The target is non-specific lipid-transfer protein-like 1 from the nematode Caenorhabditis elegans. The site of interest combines helical surface with a short stretch of strand and loop, and mixes hydrophobic side chains with polar ones.

Target sequence: MAFKSDVIFEEIKERIATDKEMVKKVGTSFRMTIAGADGKTKVWTIDAKSDTPYVGDDSSRPVEIEINIKDSDFIAIAAGKMKPDQAFMQGKMKLKGNIAKAMKLRTILDPKMLKAKL

The binder is a 121-residue nanobody, which starts as: EVQLVESGGGLVQPGGSLTLSCAASGFKYPSPMVAWYRQAPGKKRELVAGILLGGSVDYMDSVKGRFTISRDNAKNSVYLQMNSLRAEDTAVYYCARVEYDESTGEYYQHWGQGTLVTVSS

Backbone model:
Amino acid sequence: MAFKSDVIFEEIKERIATDKEMVKKVGTSFRMTIAGADGKTKVWTIDAKSDTPYVGDDSSRPVEIEINIKDSDFIAIAAGKMKPDQAFMQGKMKLKGNIAKAMKLRTILDPKMLKAKL
Amino acid sequence: EVQLVESGGGLVQPGGSLTLSCAASGFKYPSPMVAWYRQAPGKKRELVAGILLGGSVDYMDSVKGRFTISRDNAKNSVYLQMNSLRAEDTAVYYCARVEYDESTGEYYQHWGQGTLVTVSS
């Protein structure tokens, strides 16, 4: 089964390459482990901190924030149905690292800025 | 020694009211997020109400309009006002606060021991 979140990460990849204001506002780095309904996982790296911003599957890059979340919950955040801090409070998001930096996901996953259809 | 102590539980008739209190002591930093959870016998623990980052409040659907969460940072306390209680509200209620573990760099929820609320005629 394909991960529904893939289209969101591809959109973020395009935005990080062209939107220097977003890179500056985010200013941190994430390793996102997405769990599918079938128990498989997919790992994405979002680096908006280093001199070479990056989104992709390269897990060798160091990151400040580690997040584990189900594909469906990630989509709920991207669709504006759930805030990142609500997801954490409800135990739907596992978080390692600074919580204020982690909430920069609000900027990355702003439903008003995302074009992808869910 | 860090402690979360819930109080205010008890037996109440349907339609009644209770105020739950949660006093925190021994914590180094103000918590960025606080919540009340409940667990009925044989059921999973569920979020009842939370004060999230930035101060916004979230309630489960079945308690909206009946329950109110609040906090008093000067007293390091969290409250849950419970009105129009129903039999289905019977549960052990737990206070939780988000805490930071400097040794691991992780945020986690710290829980109290719980206070029992029984709604029965």

Residues are numbered sequentially along each chain, not by an antibody scheme. Every structure and binding effect here is computed, not measured. Each variant is made from the best design so far, called the template, and compared with it.

## Variant 1: V34Y

V34Y, in the binder's CDR1, is computed to be flat for binding. A small branched side chain becomes a large aromatic one, but neither version settles into a reliable position on the target. The starting design remains the template.

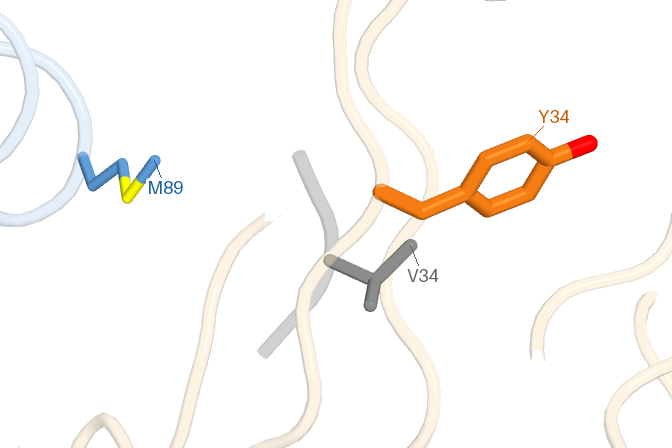
V34Y near target Met89, with the old side chain in gray, the new one in orange and the target in blue. Throughout, dashed lines are the polar contacts of just the one model drawn; only those that persist from model to model count as bonds in the text.

## Variant 2: D58T+Y107T+Q109D

Relative to the template, D58T+Y107T+Q109D makes the nanobody a poorer predicted binder. CDR2 loses a negative charge, while CDR3 gains one and gives up an aromatic ring. With no trustworthy binding geometry, the decline cannot be traced to a contact, and the replacements are dropped.

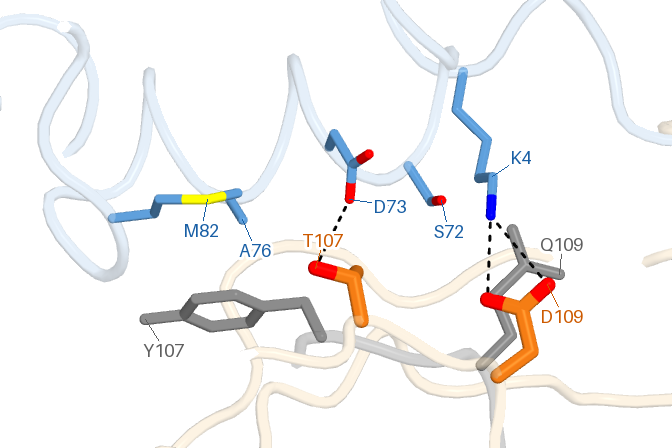
Y107T and Q109D, with the old binder laid onto the new pose, near target Lys4, Ser72, Asp73, Ala76 and Met82.

## Variant 3: S103D

The model suggests that S103D leaves affinity about where it was. The extra negative charge in CDR3 does not resolve where the nanobody sits, and the template keeps its serine.

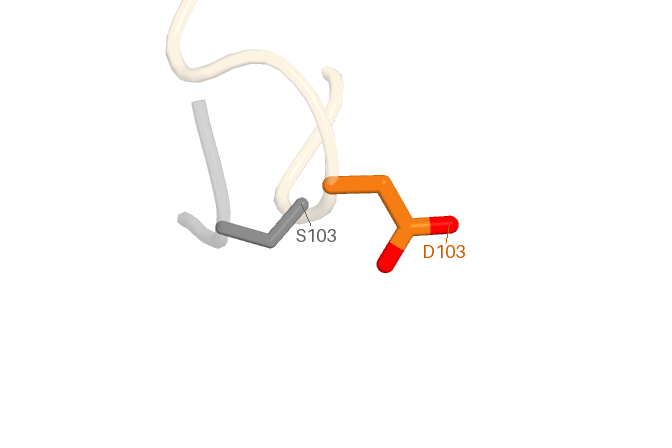
S103D, with no target residue close enough to draw.

## Variant 4: L52S+L53E+S56N

In the L52S+L53E+S56N variant, predicted recognition of the target is poorer than in the template. CDR2 trades both leucines for polar side chains, one of them charged. Losing hydrophobic surface may be the cost, but the docking is too uncertain to confirm it. The set is discarded.

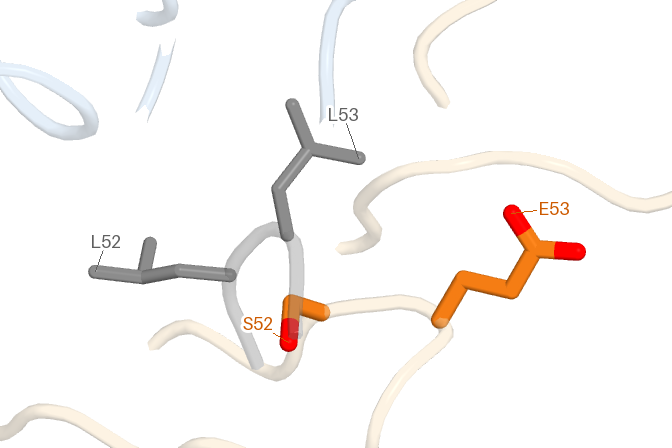
L53E and L52S, with the old binder laid onto the new pose and no target residue close enough to draw.

## Variant 5: V34M

Introduce V34M and what you get is no real shift in predicted binding. Flexible methionine does no more than tyrosine to establish a dependable interface from this CDR1 position, so the binder's Val34 stays.

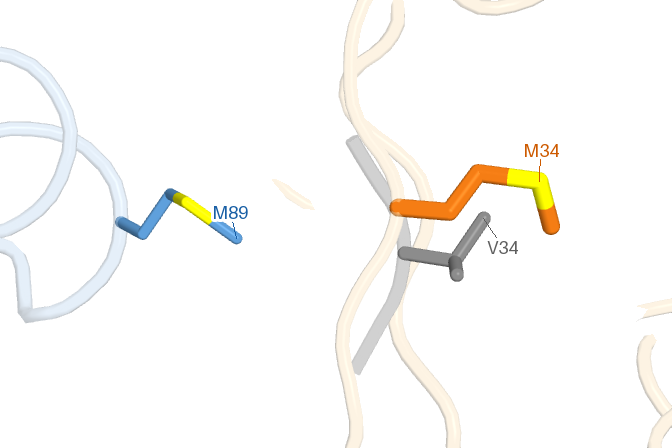
V34M near target Met89.

## Variant 6: T104D

Computed against the template, T104D is negative for binding. It puts an acid in CDR3, right beside the position that tolerated one in variant 3. There are no reliable contacts to explain the difference, and threonine is retained.

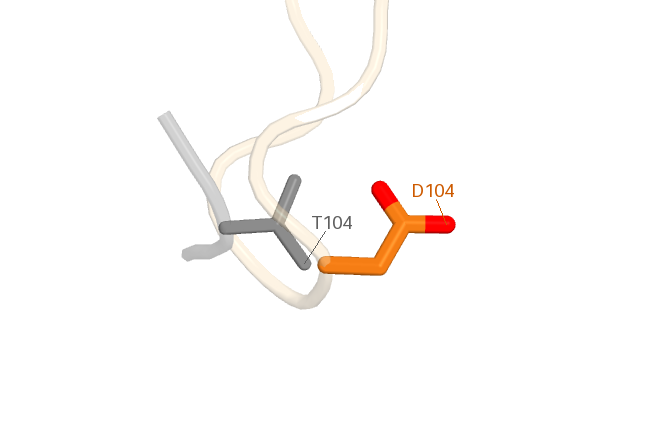
T104D, with no target residue near enough to show.

## Variant 7: L52T

L52T makes the nanobody a poorer binder in the prediction. A shorter, more polar side chain replaces a CDR2 leucine, echoing variant 4, but the binder's placement is still too doubtful to supply a reason. The template is still the starting design.

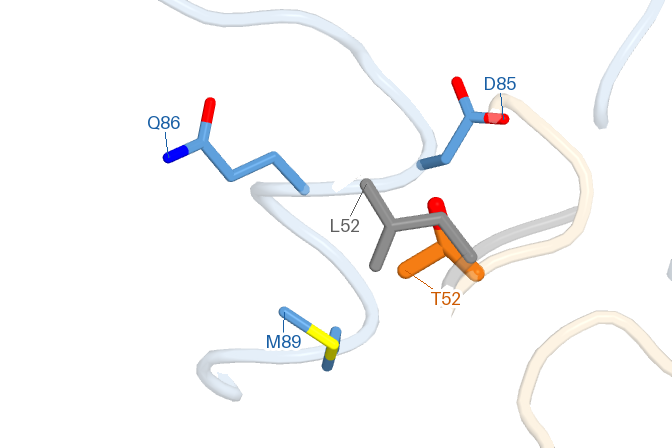
L52T near target Asp85, Gln86 and Met89.

## Variant 8: M33I+D58Y+Y107N

The model suggests that M33I+D58Y+Y107N leaves affinity far higher than before, and a well-defined interface appears. In CDR1, Ile33 rests against target Met89 and Ile99. In CDR2, Tyr58 lies against target Gln86. In CDR3, Asn107 meets target Phe88 and Ile99 and hydrogen-bonds to the backbone of target Gly97.

The chemistry looks complementary: isoleucine covers hydrophobic helix surface, while asparagine's compact amide finds a partner in the neighboring loop. Because the replacements arrive together, none can take sole credit. All three enter the template.

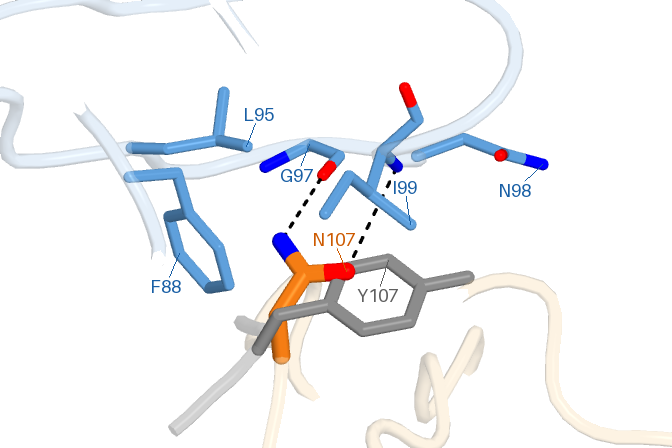
Y107N among target Phe88, Leu95, Gly97, Asn98 and Ile99.

## Variant 9: V57T+Y100R+Q109M

With V57T+Y100R+Q109M, predicted recognition is about equal to the template's. Binder position 57, in CDR2, makes no lasting contact either way. In CDR3, Tyr100 lies against target Gly97 and Asn98, whereas arginine keeps only Gly97. Binder Met109 settles onto target Met89, which glutamine only grazed.

Elsewhere, binder Met60 reaches target Gln90, and binder Asn107 hydrogen-bonds to the backbone of target Leu95. These additions bring no net predicted benefit, so the template stands.

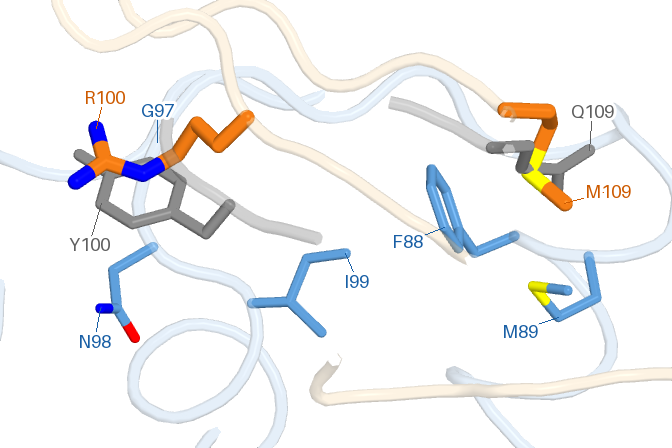
Y100R and Q109M near target Phe88, Met89, Gly97, Asn98 and Ile99.

## Variant 10: V98A+Y100R+Q109M

Introduce V98A+Y100R+Q109M, all in CDR3, and you get a large improvement in predicted binding. Binder Ala98 keeps valine's contact with target Phe88, and binder Met109 now joins it on that ring. Binder Arg100 lies against target Gly97 and hydrogen-bonds to its backbone. Binder Asn107 also bonds to the backbone of target Leu95, through both its side chain and its own backbone.

This differs from variant 9 only in having V98A and lacking V57T. Plausibly, the smaller alanine makes room for CDR3 to fit around target Phe88, although a hidden cost of V57T cannot be excluded. This variant becomes the template.

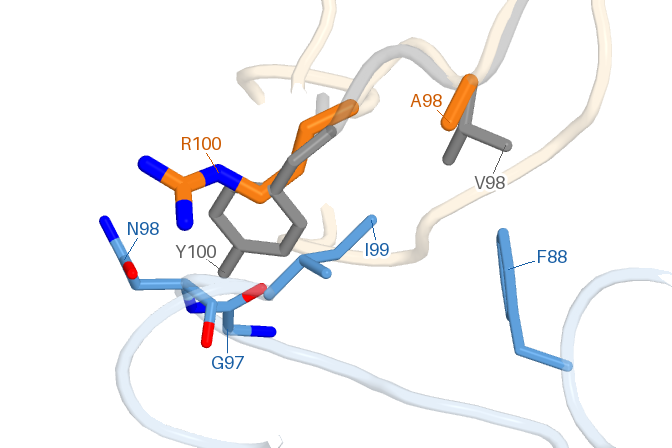
Y100R and V98A, with the old binder laid onto the new pose, near target Phe88, Gly97, Asn98 and Ile99.

## Variant 11: Y58T+R100P+E102P

Y58T+R100P+E102P computes as flat for binding. Neither CDR3 proline holds a target contact, so arginine's grip on target Gly97 is gone. Binder Gly105 also loses its backbone bond to that glycine, and binder Glu106 leaves target Lys96.

Meanwhile, binder Thr58 keeps tyrosine's contacts with target Gln86 and Met89 and adds hydrogen bonds to target Lys83 and Asp85. The backbones of binder Val57 and Thr104 bond to target Lys83 and Lys96, respectively. Gains may be offsetting losses, and the template is unchanged.

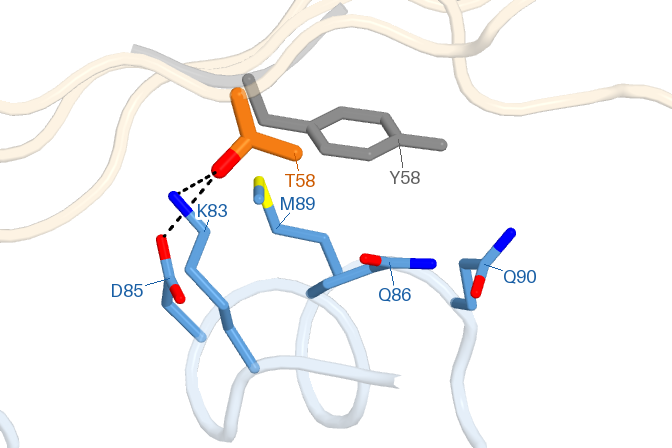
Y58T near target Lys83, Asp85, Gln86, Met89 and Gln90.

## Variant 12: R100T

Relative to the template, R100T makes the nanobody a far poorer predicted binder. Arginine reaches the backbone of target Gly97, while the much shorter threonine finds no steady partner. Again, binder Gly105 loses its bond to target Gly97 and binder Glu106 parts from target Lys96.

New contacts with target Lys83, Asp85 and Met89 do not compensate. Arginine seems to help seat CDR3 on the target loop, a loss that the other replacements in variant 11 may have masked. The template keeps Arg100.

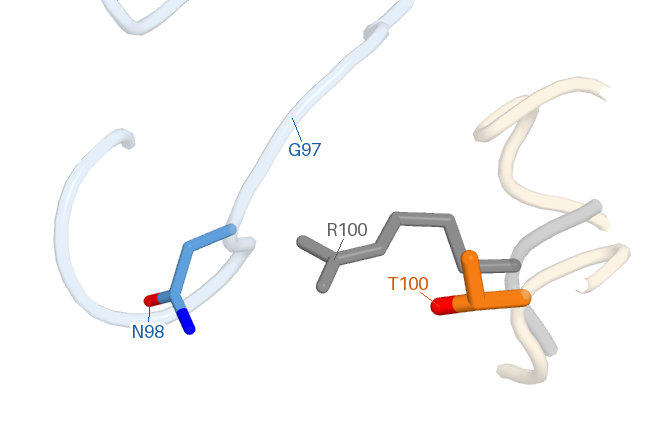
R100T beside target Gly97 and Asn98.

## Variant 13: P32M+Y58S+G105T

The model suggests that P32M+Y58S+G105T leaves affinity roughly unchanged. In CDR1, Pro32 sits against target Ile99, whereas methionine only brushes target Ile99 and Ala100. Binder Leu53 picks up contact with that isoleucine.

Binder Ser58 exchanges tyrosine's packing for a hydrogen bond to target Gln86. Binder Thr105 preserves the backbone bond to target Gly97 and adds another through its hydroxyl. The new polar bonds may simply balance the lost packing, and nothing is carried forward.

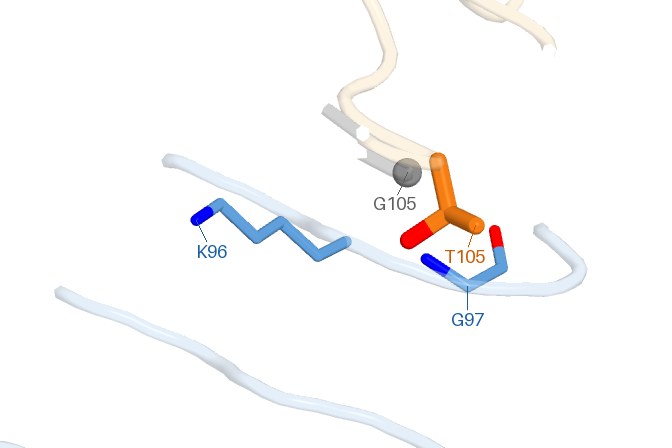
G105T beside target Lys96 and Gly97.

## Variant 14: G105S

In the G105S variant, modelled recognition about matches the template's. Serine maintains CDR3's backbone bond to target Gly97, although binder Arg100 loses its hydrogen bond there. This suggests that the missing arginine bond alone does not explain the R100T result. Serine is not adopted.

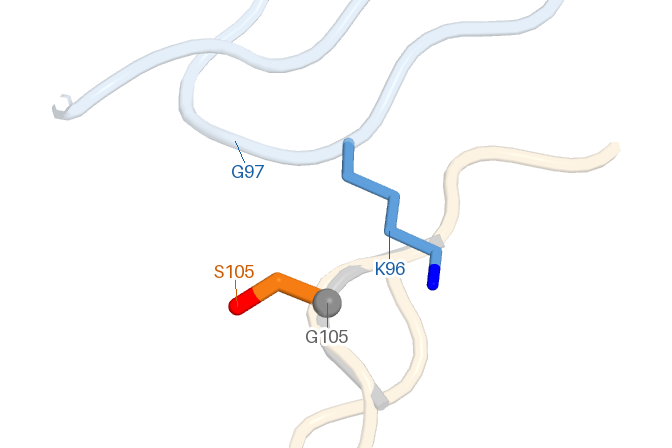
G105S beside target Lys96 and Gly97.

## Variant 15: L52N

Introduce L52N and predicted binding hardly shifts. The CDR2 leucine leans on target Asp85, while asparagine only skims it, and binder Ile33 gains contact with that aspartate. Unlike threonine in the starting design, this polar residue is tolerated, perhaps because the interface is now anchored elsewhere. Leucine stays.

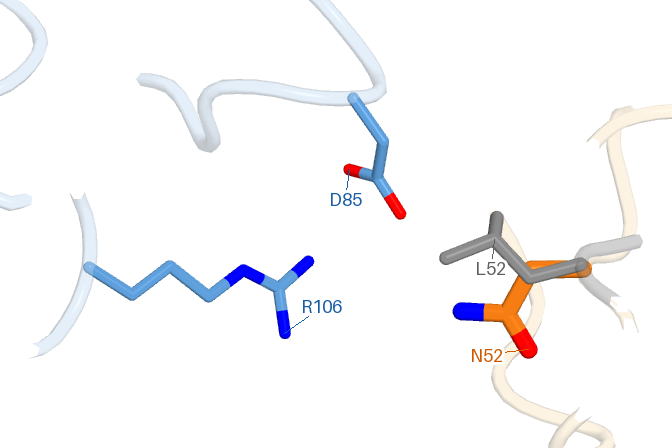
L52N near target Asp85 and Arg106.

## Variant 16: G105Q

Computed against the template, G105Q is slightly positive for binding. Glutamine makes the same backbone bond from CDR3 to target Gly97 as glycine does, and its side chain gains no steady partner. The contacts do not explain the small gain. Gln105 joins the template.

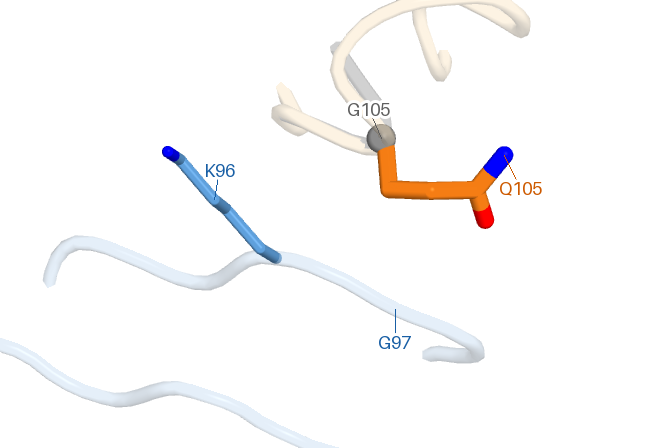
G105Q beside target Lys96 and Gly97.

## Variant 17: I33L+L52F+Y58L

Relative to the template, I33L+L52F+Y58L gives a roughly equivalent predicted binder. In CDR1, Leu33 holds target Phe88 and Met89 but lets go of Ile99. In CDR2, the larger Phe52 extends from target Asp85 to Ile99 and Met103, while Leu58 adds target Lys83 and Asp85 to tyrosine's contacts. Binder Ala98, however, loses target Phe88. Packing appears to be redistributed without being improved, and the template stands.

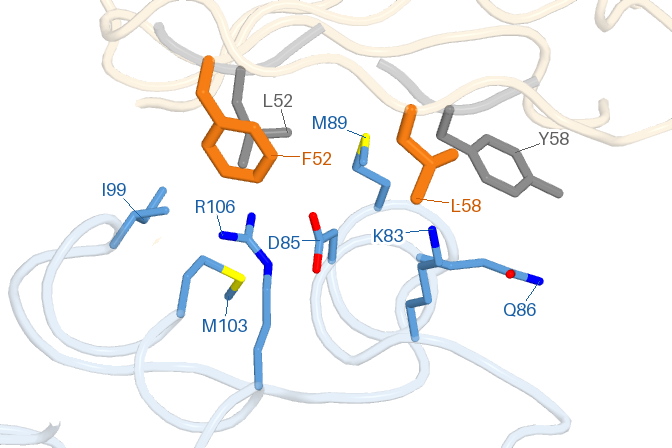
Y58L and L52F near target Lys83, Asp85, Gln86, Met89, Ile99, Met103 and Arg106.

## What the target wants

The best design is variant 16, which carries M33I+D58Y+V98A+Y100R+G105Q+Y107N+Q109M. It is predicted to bind far better than the start, with a confidently modelled interface.

Its sequence is: EVQLVESGGGLVQPGGSLTLSCAASGFKYPSPIVAWYRQAPGKKRELVAGILLGGSVYYMDSVKGRFTISRDNAKNSVYLQMNSLRAEDTAVYYCARAERDESTQENYMHWGQGTLVTVSS

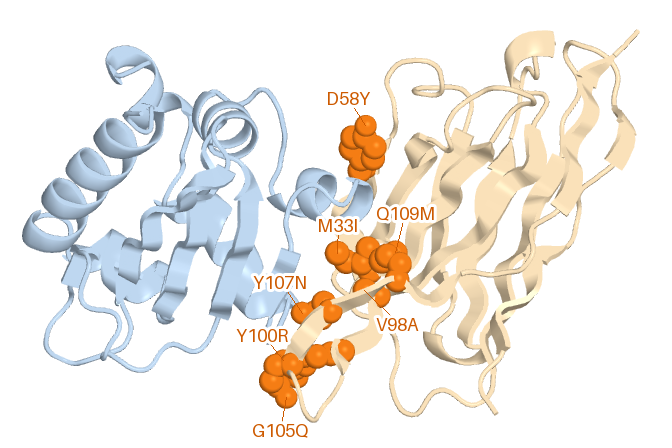
The final complex, with the target in pale blue, the binder in pale orange and side chains that differ from the start as orange spheres.

The predictions favor a binder that covers the target's hydrophobic Phe88, Met89 and Ile99 with closely fitting nonpolar side chains. Binder Ile33 spans that patch, helped by its own Pro32, a small Ala98 and a flexible Met109. Framework Tyr37 and Leu47 also meet target Met89. The large gains come from grouped replacements, so the evidence supports these combinations more firmly than any single member.

Next to that patch, the predictions favor hydrogen bonds to the backbone of target Leu95 and Gly97. The binder supplies them through a compact amide at 107, a long arginine at 100 and the main chain at 105, where several residues fit and glutamine has a slight edge. Binder positions 52 and 58, facing target Asp85 and Gln86, look more forgiving once the interface is established, accepting polar or hydrophobic side chains in the combinations tried.

The clearest thing to avoid is shortening binder Arg100 without compensation elsewhere. Adding acids to the starting design's loops brings no predicted benefit either. Extra contacts at the edges are no guarantee of progress: the predictions favor keeping the hydrophobic patch covered and CDR3 seated along the target's backbone.